The surface covered by this nanobody lies on a DUF192 domain-containing protein from bacteria. It consists of exposed strands bearing aromatic and aliphatic side chains, bordered by loops and a short helix with charged residues. Every structure and outcome described here is computed, not measured.

Target: MLIIFNIILSFLALAKDMQFPTCRLMVADTQEEREKGLMGYRYLVGYDGMVFVYKDKRIRHFWNKNTYLELDLYWIEGNKLVGRSYLPPVDKAGIVIVSSPKPVDAVVELIKDRRCVYKGILLSP

Starting nanobody: QVQLQESGGGLEQPGGSLRLSCATSGVILSRYNMGWYRQAPGKQRELVATFYPSGGIEYADFVEGRFTISRDNAKNTVYLQMNGLRPEDTAVYYCHASTGTDPREIDELYWGQGTQVTVSS

Co-folded model of the target and the binder:
């Protein structure tokens, strides 16, 4: 009875996605918004993550304090991806700090394993 | 200029003890998060123990009461007493200073050079 259903489900229609959707991001472009970030969230509805926008380029340091989402983090200089980091949920792995590999003026946090396009940049794990 | 210098690492047997020291300069200890992180090969740098500017102390869950952070403000030195050492405590231990903000982003971040702690299996 149930064996046939398992075989059928393994033929799930896998989209051969030659392109990815535009990221749906909350925007943090004021100091207050950036300071709050995604703290306290346990899930997001309607969004893939958050983009932190800065007026200047600096080496930036992020941590997962008070942050319960599992996040892939993308370091952006202008319109270029310059690095990636990972932030585990704080209640799973404790506090960690990650840093940009060079000065950046935007940071995108995506829910772990999401793939989407931000300003023409493919963000993927 | 902020400078942090660790010492006290070494080789120990399981159940042994080590005391790490971090000499600081250019830091007002009561105004910074001050403490210890560690990094094992292939792993992220993770909190071990820290003082907050409020006077609070946080230990990572894996410490399980085995380590004690302390400080001597007259000597500008932060200590980590490590008892009951286990092989999984093997890592480079870094002294850490950062600004006392709570946001997702840390504005100022300083690391020492690190001191190796190795616990035989």
């Amino acid at each position: 009875m149930l064996i046939i259903f398992n075989i059928i489900l393994s033929f799930l229609a896998l989209a051969k996605d030659m392109q990815f959707p535009t990221c749906r991001l909350m925007v943090a472009d004021t100091q207050e918004e950036r300071e709050k970030g995604l703290m306290g969230y346990r899930y997001l509805v309607g969004y893939d993550g958050m983009v932190f926008v800065y007026k200047d380029k600096r080496i930036r340091h992020f941590w997962n304090k008070n942050t319960y989402l599992e996040l892939d983090l993308y370091w952006i200089e202008g319109n270029k991806l310059v690095g990636r980091s990972y932030l585990p949920p704080v209640d799973k792995a404790g506090i960690v700090i990650v840093s940009s590999p060079k000065p950046v003026d935007a940071v995108v946090e995506l829910i772990k394993d999401r793939r989407c396009v931000y300003k023409g940049i493919l963000l993927s794990p | 200029q902020v400078q942090l210098q660790e010492s006290g690492g070494g080789l120990e047997q399981p159940g042994g003890s080590l005391r790490l020291s971090c000499a600081t300069s250019g830091v007002i200890l009561s105004r910074y998060n001050m403490g210890w992180y560690r990094q094992a090969p292939g792993k992220q740098r993770e909190l071990v123990a820290t003082f907050y500017p409020s006077g609070g102390i946080e230990y990572a869950d894996f410490v399980e009461g085995r380590f004690t952070i302390s400080r001597d403000n007259a000597k500008n030195t932060v200590y980590l007493q490590m008892n009951g050492l286990r092989p999984e405590d093997t890592a480079v231990y870094y002294c850490h200073a950062s600004t006392g903000t709570d946001p997702r982003e840390i504005d100022e971040l300083y690391w020492g050079q690190g001191t190796q702690v190795t616990v035989s299996s």

Residues are numbered sequentially along each chain, without an antibody numbering scheme. Mutations always refer to the binder.

The binder's CDR3 runs along the target strand containing His61, Phe62 and Trp63. Binder Arg104 and Ile106 pair with the backbone of that strand, and Arg104 also forms a salt bridge with target Glu109. Between them, binder Glu105 reaches target Tyr54, Arg60 and Phe62. Binder Leu109 lies against target His61 and Ile97, while the framework meets target Tyr86 and the stretch from Ile95 to Ile97. This design is the first lead, and each variant is built from the current lead and compared with it.

## Variant 1: positions 58 and 105

Predicted binding after E58D+E105W is weaker. In the lead, binder Glu58 in CDR2 only grazes target Ile95, whereas Glu105 hydrogen-bonds to target Tyr54, rests on Phe62 and pairs with Arg60. Tryptophan cannot form that salt bridge and may be too bulky. The variant cannot be placed reliably on the target, however, so neither mutation can be assigned the loss.

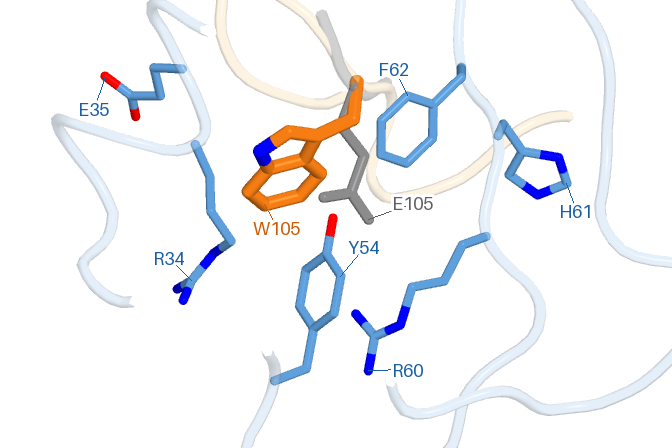
E105W near target Tyr54, Arg60 and Phe62, with the old side chain in gray, the new one in orange and target residues in blue. Only one of the repeated predictions is pictured each time, with dashes for its possible hydrogen bonds; the text counts only contacts that most of the models share.

## Variant 2: positions 96 and 105

In the H96Y+E105T variant, the modelled bond with the target is about as strong as in the current lead. Binder Tyr96 loses the histidine's faint contact with target Ile97. Thr105 still touches target Phe62 but gives up Tyr54 and Arg60, suggesting that the glutamate's polar interactions are dispensable in this setting.

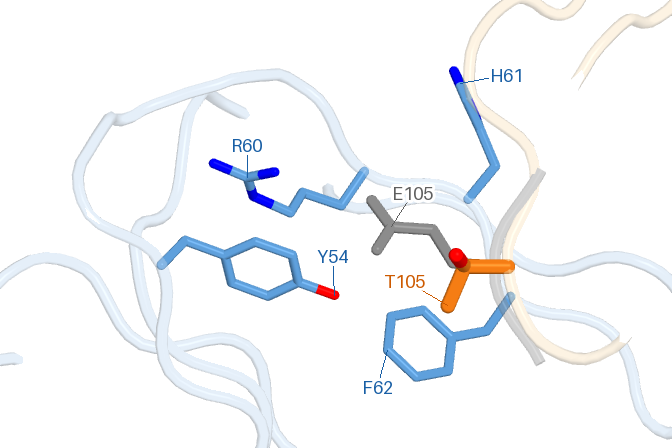
E105T beside target Tyr54, Arg60 and Phe62.

## Variant 3: positions 33, 52 and 106

N33H+Y52H+I106V is predicted to yield a looser binder. Binder position 33 in CDR1 loses a marginal contact with target Trp63, and His52 in CDR2 hardly reaches target Lys65, against which the tyrosine lay. Val106 keeps the backbone pairing with target His61 but, being one carbon smaller, loses Ile97. Reduced packing is a plausible cause, though the mutations are not separated.

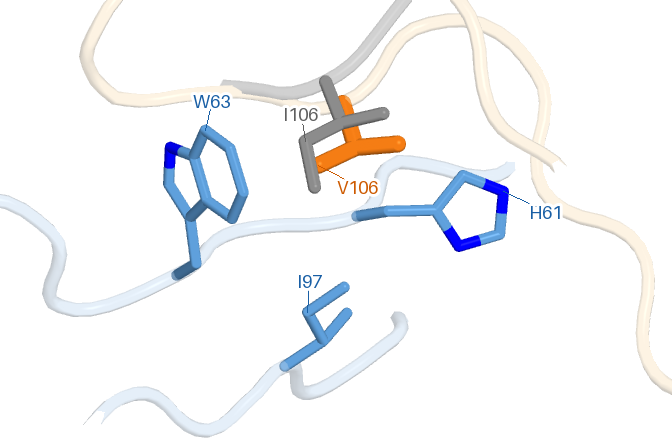
I106V with target His61, Trp63 and Ile97.

## Variant 4: positions 100 and 102

According to the prediction, G100T+D102S makes the binder better at holding the target. Binder Thr100 meets target Trp63, where glycine had no lasting contact. Asp102 only brushed the target, whereas Ser102 settles against target Glu35, and a neutral side chain probably suits this acidic neighbor better. Either mutation could account for the gain, and both are carried into the new lead.

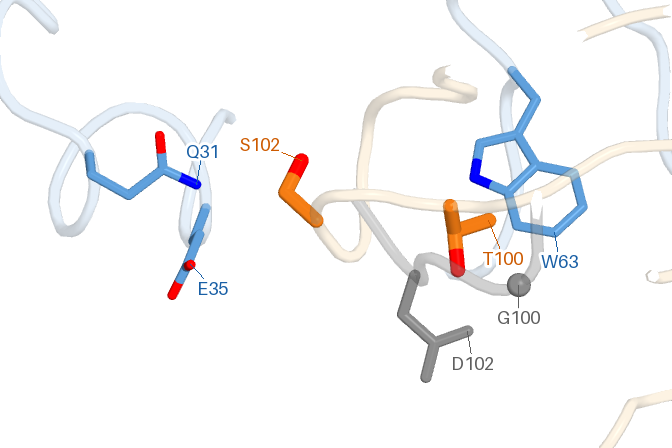
G100T+D102S near target Gln31, Glu35 and Trp63, with the old binder superimposed on the new pose.

## Variant 5: positions 52, 105 and 106

Computed binding after Y52W+E105S+I106V is much weaker. Binder Trp52 trades a hydrogen bond with target Lys65 for packing against Trp63, Lys65 and Ile95. Ser105 loses target Tyr54, and Val106 keeps its backbone pairing with target His61 but no longer packs against that residue. The larger ring evidently does not rescue this combination, although the share of each mutation is unknown.

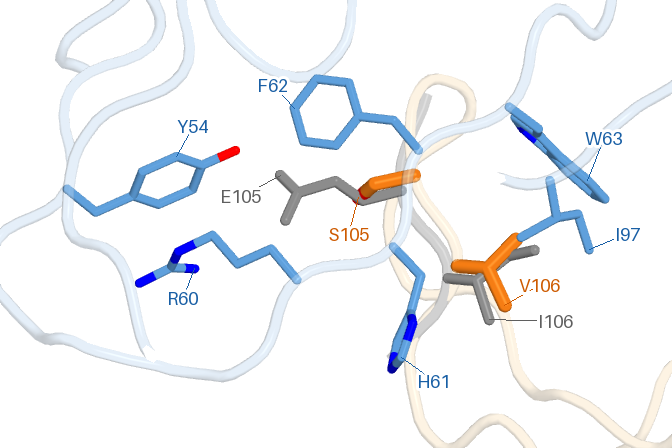
E105S+I106V with target Tyr54, His61, Phe62, Trp63 and Ile97.

## Variant 6: position 109

In the L109Y variant, the predicted bond with the target is far weaker than in the current lead. Binder Tyr109 touches target His61 and Ile97, as leucine does, and adds a hydrogen bond to Ser99. These contacts do not explain the loss. One possibility is that the rigid ring fits poorly in a space suited to leucine.

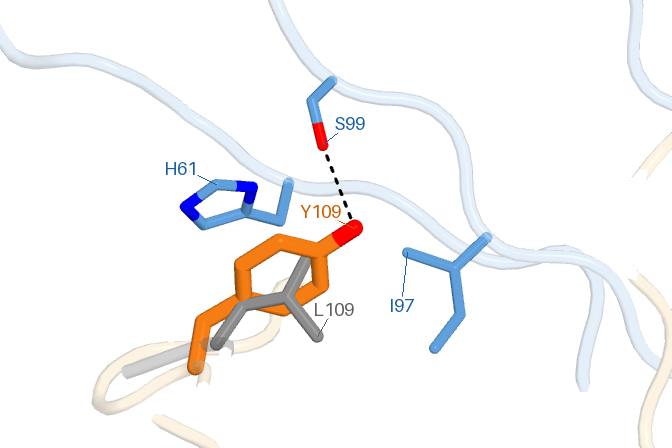
L109Y with target His61, Ile97 and Ser99.

## Variant 7: positions 104, 106 and 107

R104Y+I106L+D107Y yields a binder predicted to be roughly equivalent to the current lead. Binder Tyr104 gives up the salt bridge with target Glu109, but lies against Phe52, Phe62 and the stretch from Arg34 to Gly37, and hydrogen-bonds to the Arg34 backbone. Leu106 retains target Trp63 and Ile97, while Tyr107 replaces a salt bridge to target Arg58 with packing. Broad aromatic contact may compensate for the lost charge pairs.

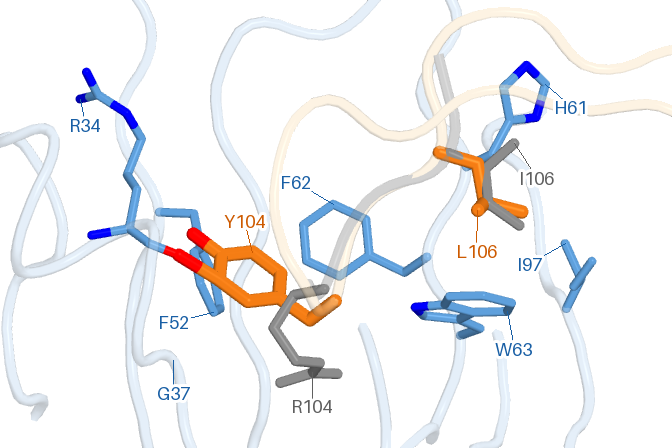
R104Y+I106L among target Arg34, Phe52, Phe62, Trp63 and Ile97.

## Variant 8: positions 33, 104 and 105

The prediction is that N33G+R104P+E105T makes the binder worse at holding the target. Binder Pro104 touches target Glu35, Gly37 and Phe52 but loses Met39 and Glu109. Thr105 loses target Tyr54, Gly33 makes no stable contact, and binder Pro103 loses its backbone hydrogen bond to target Trp63. Since E105T was tolerated in an earlier combination, the short, constrained proline is the likelier cause.

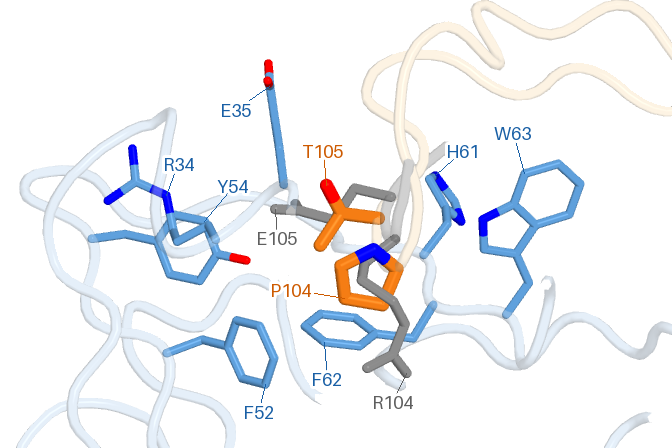
R104P+E105T near target Glu35, Phe52, Tyr54, Phe62 and Trp63.

## Variant 9: position 102

Binding after S102D is expected to be weaker. Like serine, the restored aspartate lies against target Glu35, but it brings a like charge, and binder Thr100 loses contact with target Trp63. This single reversal shows that the prediction prefers serine here, plausibly because it avoids repulsion.

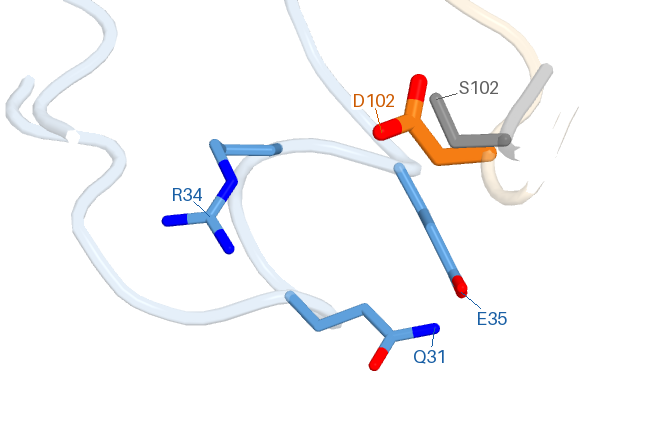
S102D near target Gln31, Arg34 and Glu35.

## Variant 10: position 103

In the P103G variant, the computed bond with the target is stronger than in the current lead. Binder Gly103 gives up the proline's packing against target Glu35 and Met39 but keeps the backbone hydrogen bond to Trp63. Although some other contacts also fade, binder Arg104 gains backbone pairing with target Glu35 and packing against Phe62 and Thr67. A more flexible backbone probably lets the arginine seat better. This variant becomes the current lead.

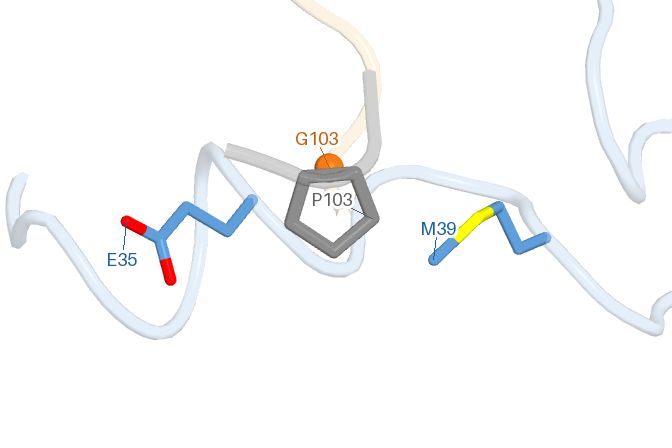
P103G beside target Glu35 and Met39.

## Variant 11: position 29

L29I yields a binder that is modelled as about equivalent to the current lead. Neither leucine nor its isomer makes lasting contact with the target from this CDR1 position, which is consistent with the neutral result.

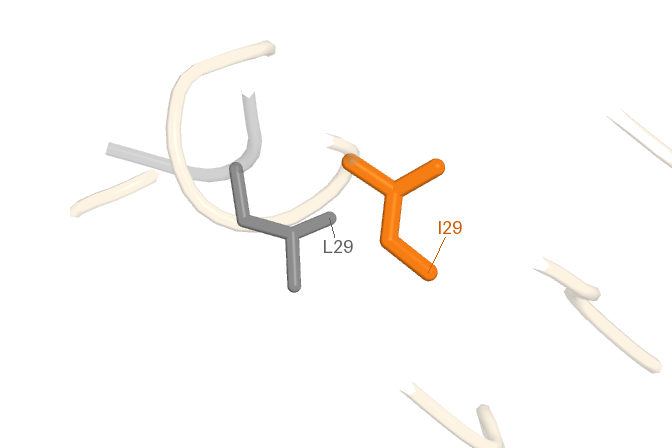
L29I with the old binder superimposed on the new pose and no target residue near enough to draw.

## Variant 12: position 100

According to the prediction, T100S leaves the binder about as good at holding the target as before. Removing the methyl group loses the contact with target Trp63, and a salt bridge between binder Glu58 and target Lys65 also disappears. Neither interaction appears to contribute much.

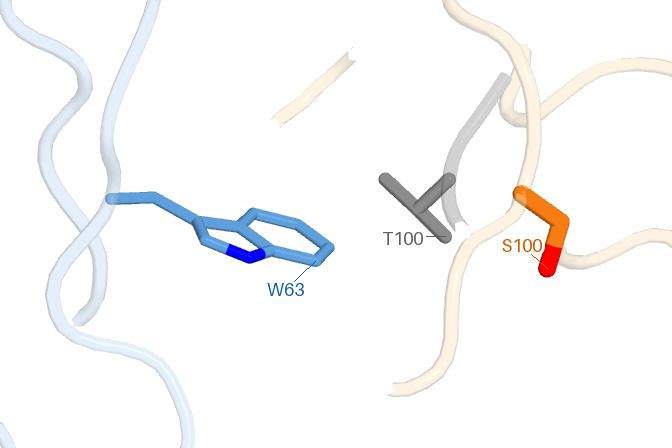
T100S beside target Trp63.

## Variant 13: positions 52 and 100

Predicted binding after Y52F+T100D is about the same. Without a hydroxyl group, binder Phe52 cannot hydrogen-bond to target Lys65, and Asp100 leaves target Trp63. Binder Thr101 takes up contacts with both, meeting Trp63 and forming a backbone hydrogen bond to Lys65. This rearrangement may offset the losses.

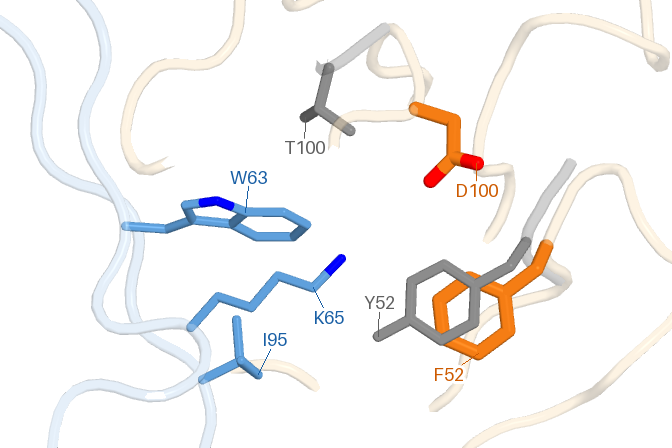
Y52F+T100D near target Trp63, Lys65 and Ile95.

## Variant 14: positions 104 to 106

In the R104G+E105R+I106S variant, the modelled bond with the target is far weaker than in the current lead, and no dependable binding arrangement emerges. The mutations remove the binder arginine that reaches target Glu109, place a positive charge where glutamate paired with target Arg60, and put a small polar group where isoleucine met Trp63 and Ile97. Any of these could contribute.

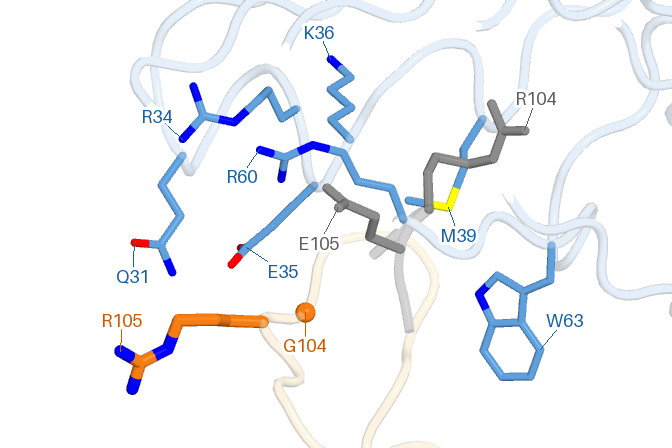
R104G+E105R near target Glu35, Met39, Arg60 and Trp63, with the variant superimposed on the earlier design's pose.

## Variant 15: positions 33 and 109

N33M+L109Q is predicted to yield a looser binder. Binder Met33 lies against target Trp63, which asparagine only grazed. Gln109 hydrogen-bonds to target His61 and Ser99 but loses the leucine's contact with Ile97. Although Met33 may share responsibility, the result agrees with L109Y in suggesting that added hydrogen bonds do not replace the fit of leucine.

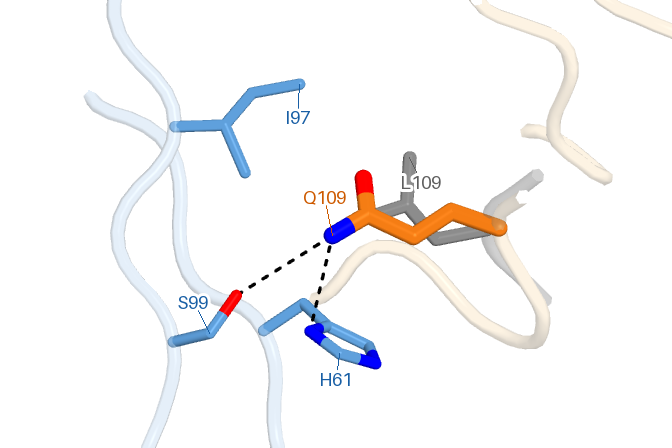
L109Q with target His61, Ile97 and Ser99.

## Variant 16: positions 33, 104 and 106

By prediction, N33M+R104G+I106L makes the binder much worse at holding the target. Binder Met33 again meets target Trp63, and Leu106 preserves the isoleucine's contacts. Gly104 retains only backbone pairing with target Trp63, losing Glu35, Met39, Phe62, Thr67 and Glu109. Removal of the large side chain is the most likely cause, though it is not tested alone.

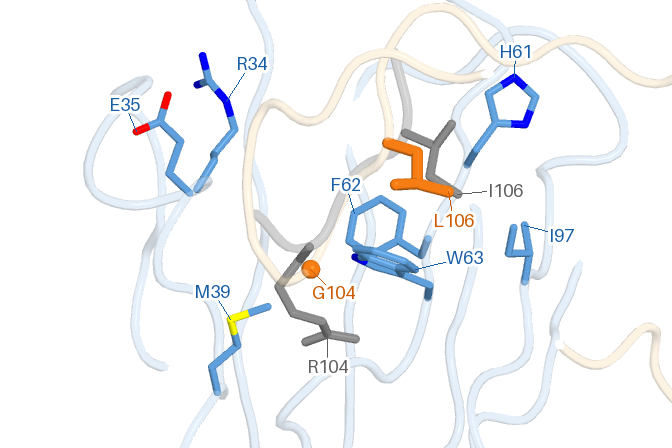
R104G+I106L among target Glu35, Met39, Phe62, Trp63 and Ile97.

## Variant 17: positions 33, 101 and 105

Computed binding after N33A+T101G+E105L is essentially unchanged. Binder Ala33 makes no stable contact, and Gly101 loses the threonine's hydrogen bond to target Glu35. Leu105 gives up target Tyr54 and Arg60 but keeps Phe62, meets Arg34 and Glu35, and forms a backbone hydrogen bond to Glu35. The new contacts may balance the lost ones.

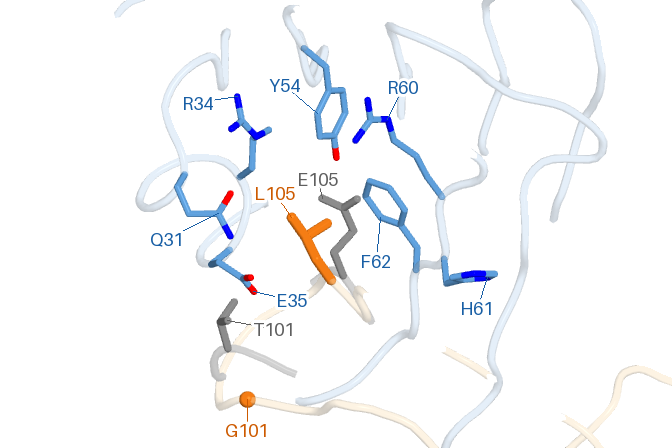
E105L+T101G near target Arg34, Glu35, Tyr54, Arg60 and Phe62.

## Variant 18: positions 56, 100 and 101

In the G56S+T100G+T101A variant, the predicted bond with the target is stronger than in the current lead. Binder position 56 in CDR2 stays clear of the target. Gly100 leaves target Trp63 and Ala101 takes over that contact, while binder Ser102 replaces Thr101 as a hydrogen-bond partner of target Glu35. The gain comes despite loss of the salt bridge from binder Glu105 to target Arg60 and the contact from binder Trp111 to target Ile97. Smaller residues may let the loop settle better, but no mutation is isolated. All three are kept.

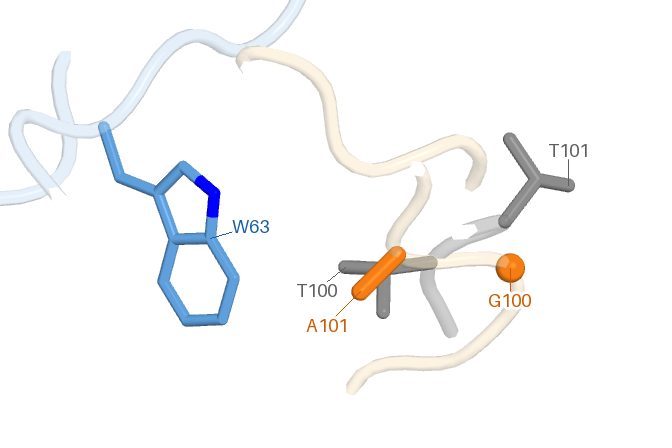
T100G+T101A beside target Trp63, with the old binder superimposed on the new pose.

## What the target favors

Variant 18 is the best design overall, with a confidently modelled interface and much stronger predicted binding than the starting nanobody. Because position 100 has returned to glycine, its net changes are G56S+T101A+D102S+P103G.

Final nanobody: QVQLQESGGGLEQPGGSLRLSCATSGVILSRYNMGWYRQAPGKQRELVATFYPSGSIEYADFVEGRFTISRDNAKNTVYLQMNGLRPEDTAVYYCHASTGASGREIDELYWGQGTQVTVSS

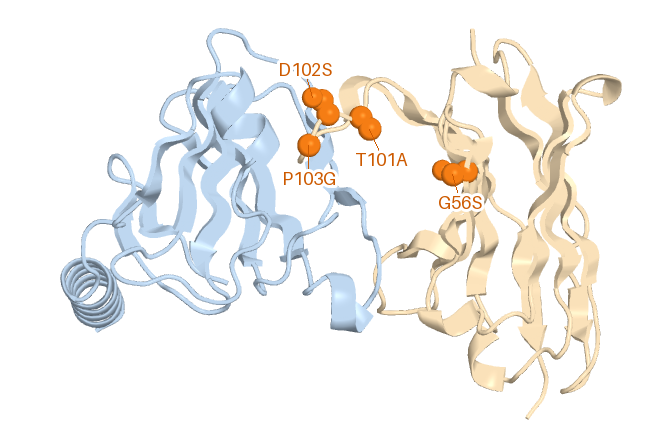
The final complex, with the target in pale blue, the binder in pale orange and side chains that differ from the start as orange spheres.

The predictions favor a CDR3 that pairs its backbone with target His61 and Trp63, with binder positions 104, 106 and 109 carrying much of the interface. Position 104 appears to need a large side chain: arginine reaching target Glu109, or tyrosine, which is tolerated in one combination. Isoleucine suits position 106 against target Trp63 and Ile97, with leucine a possible substitute, and leucine suits position 109 against target His61 and Ile97. Binder Glu105 retains contact with target Tyr54 and Phe62, though threonine and leucine each appear there in a variant that matches its lead. Framework residues Tyr37, Gln44 and Leu47, which are never varied, complete the interface along target Tyr86 and Ile95 to Ile97.

Just before Arg104, the predictions favor small, uncharged binder residues: serine at 102 beside target Glu35, glycine at 103 and, less certainly, alanine at 101 against target Trp63. They disfavor aspartate at 102 and tyrosine at 109. On the weaker evidence of combined mutations, they also argue against glycine or proline at 104, tryptophan, arginine or serine at 105, valine or serine at 106, and glutamine at 109.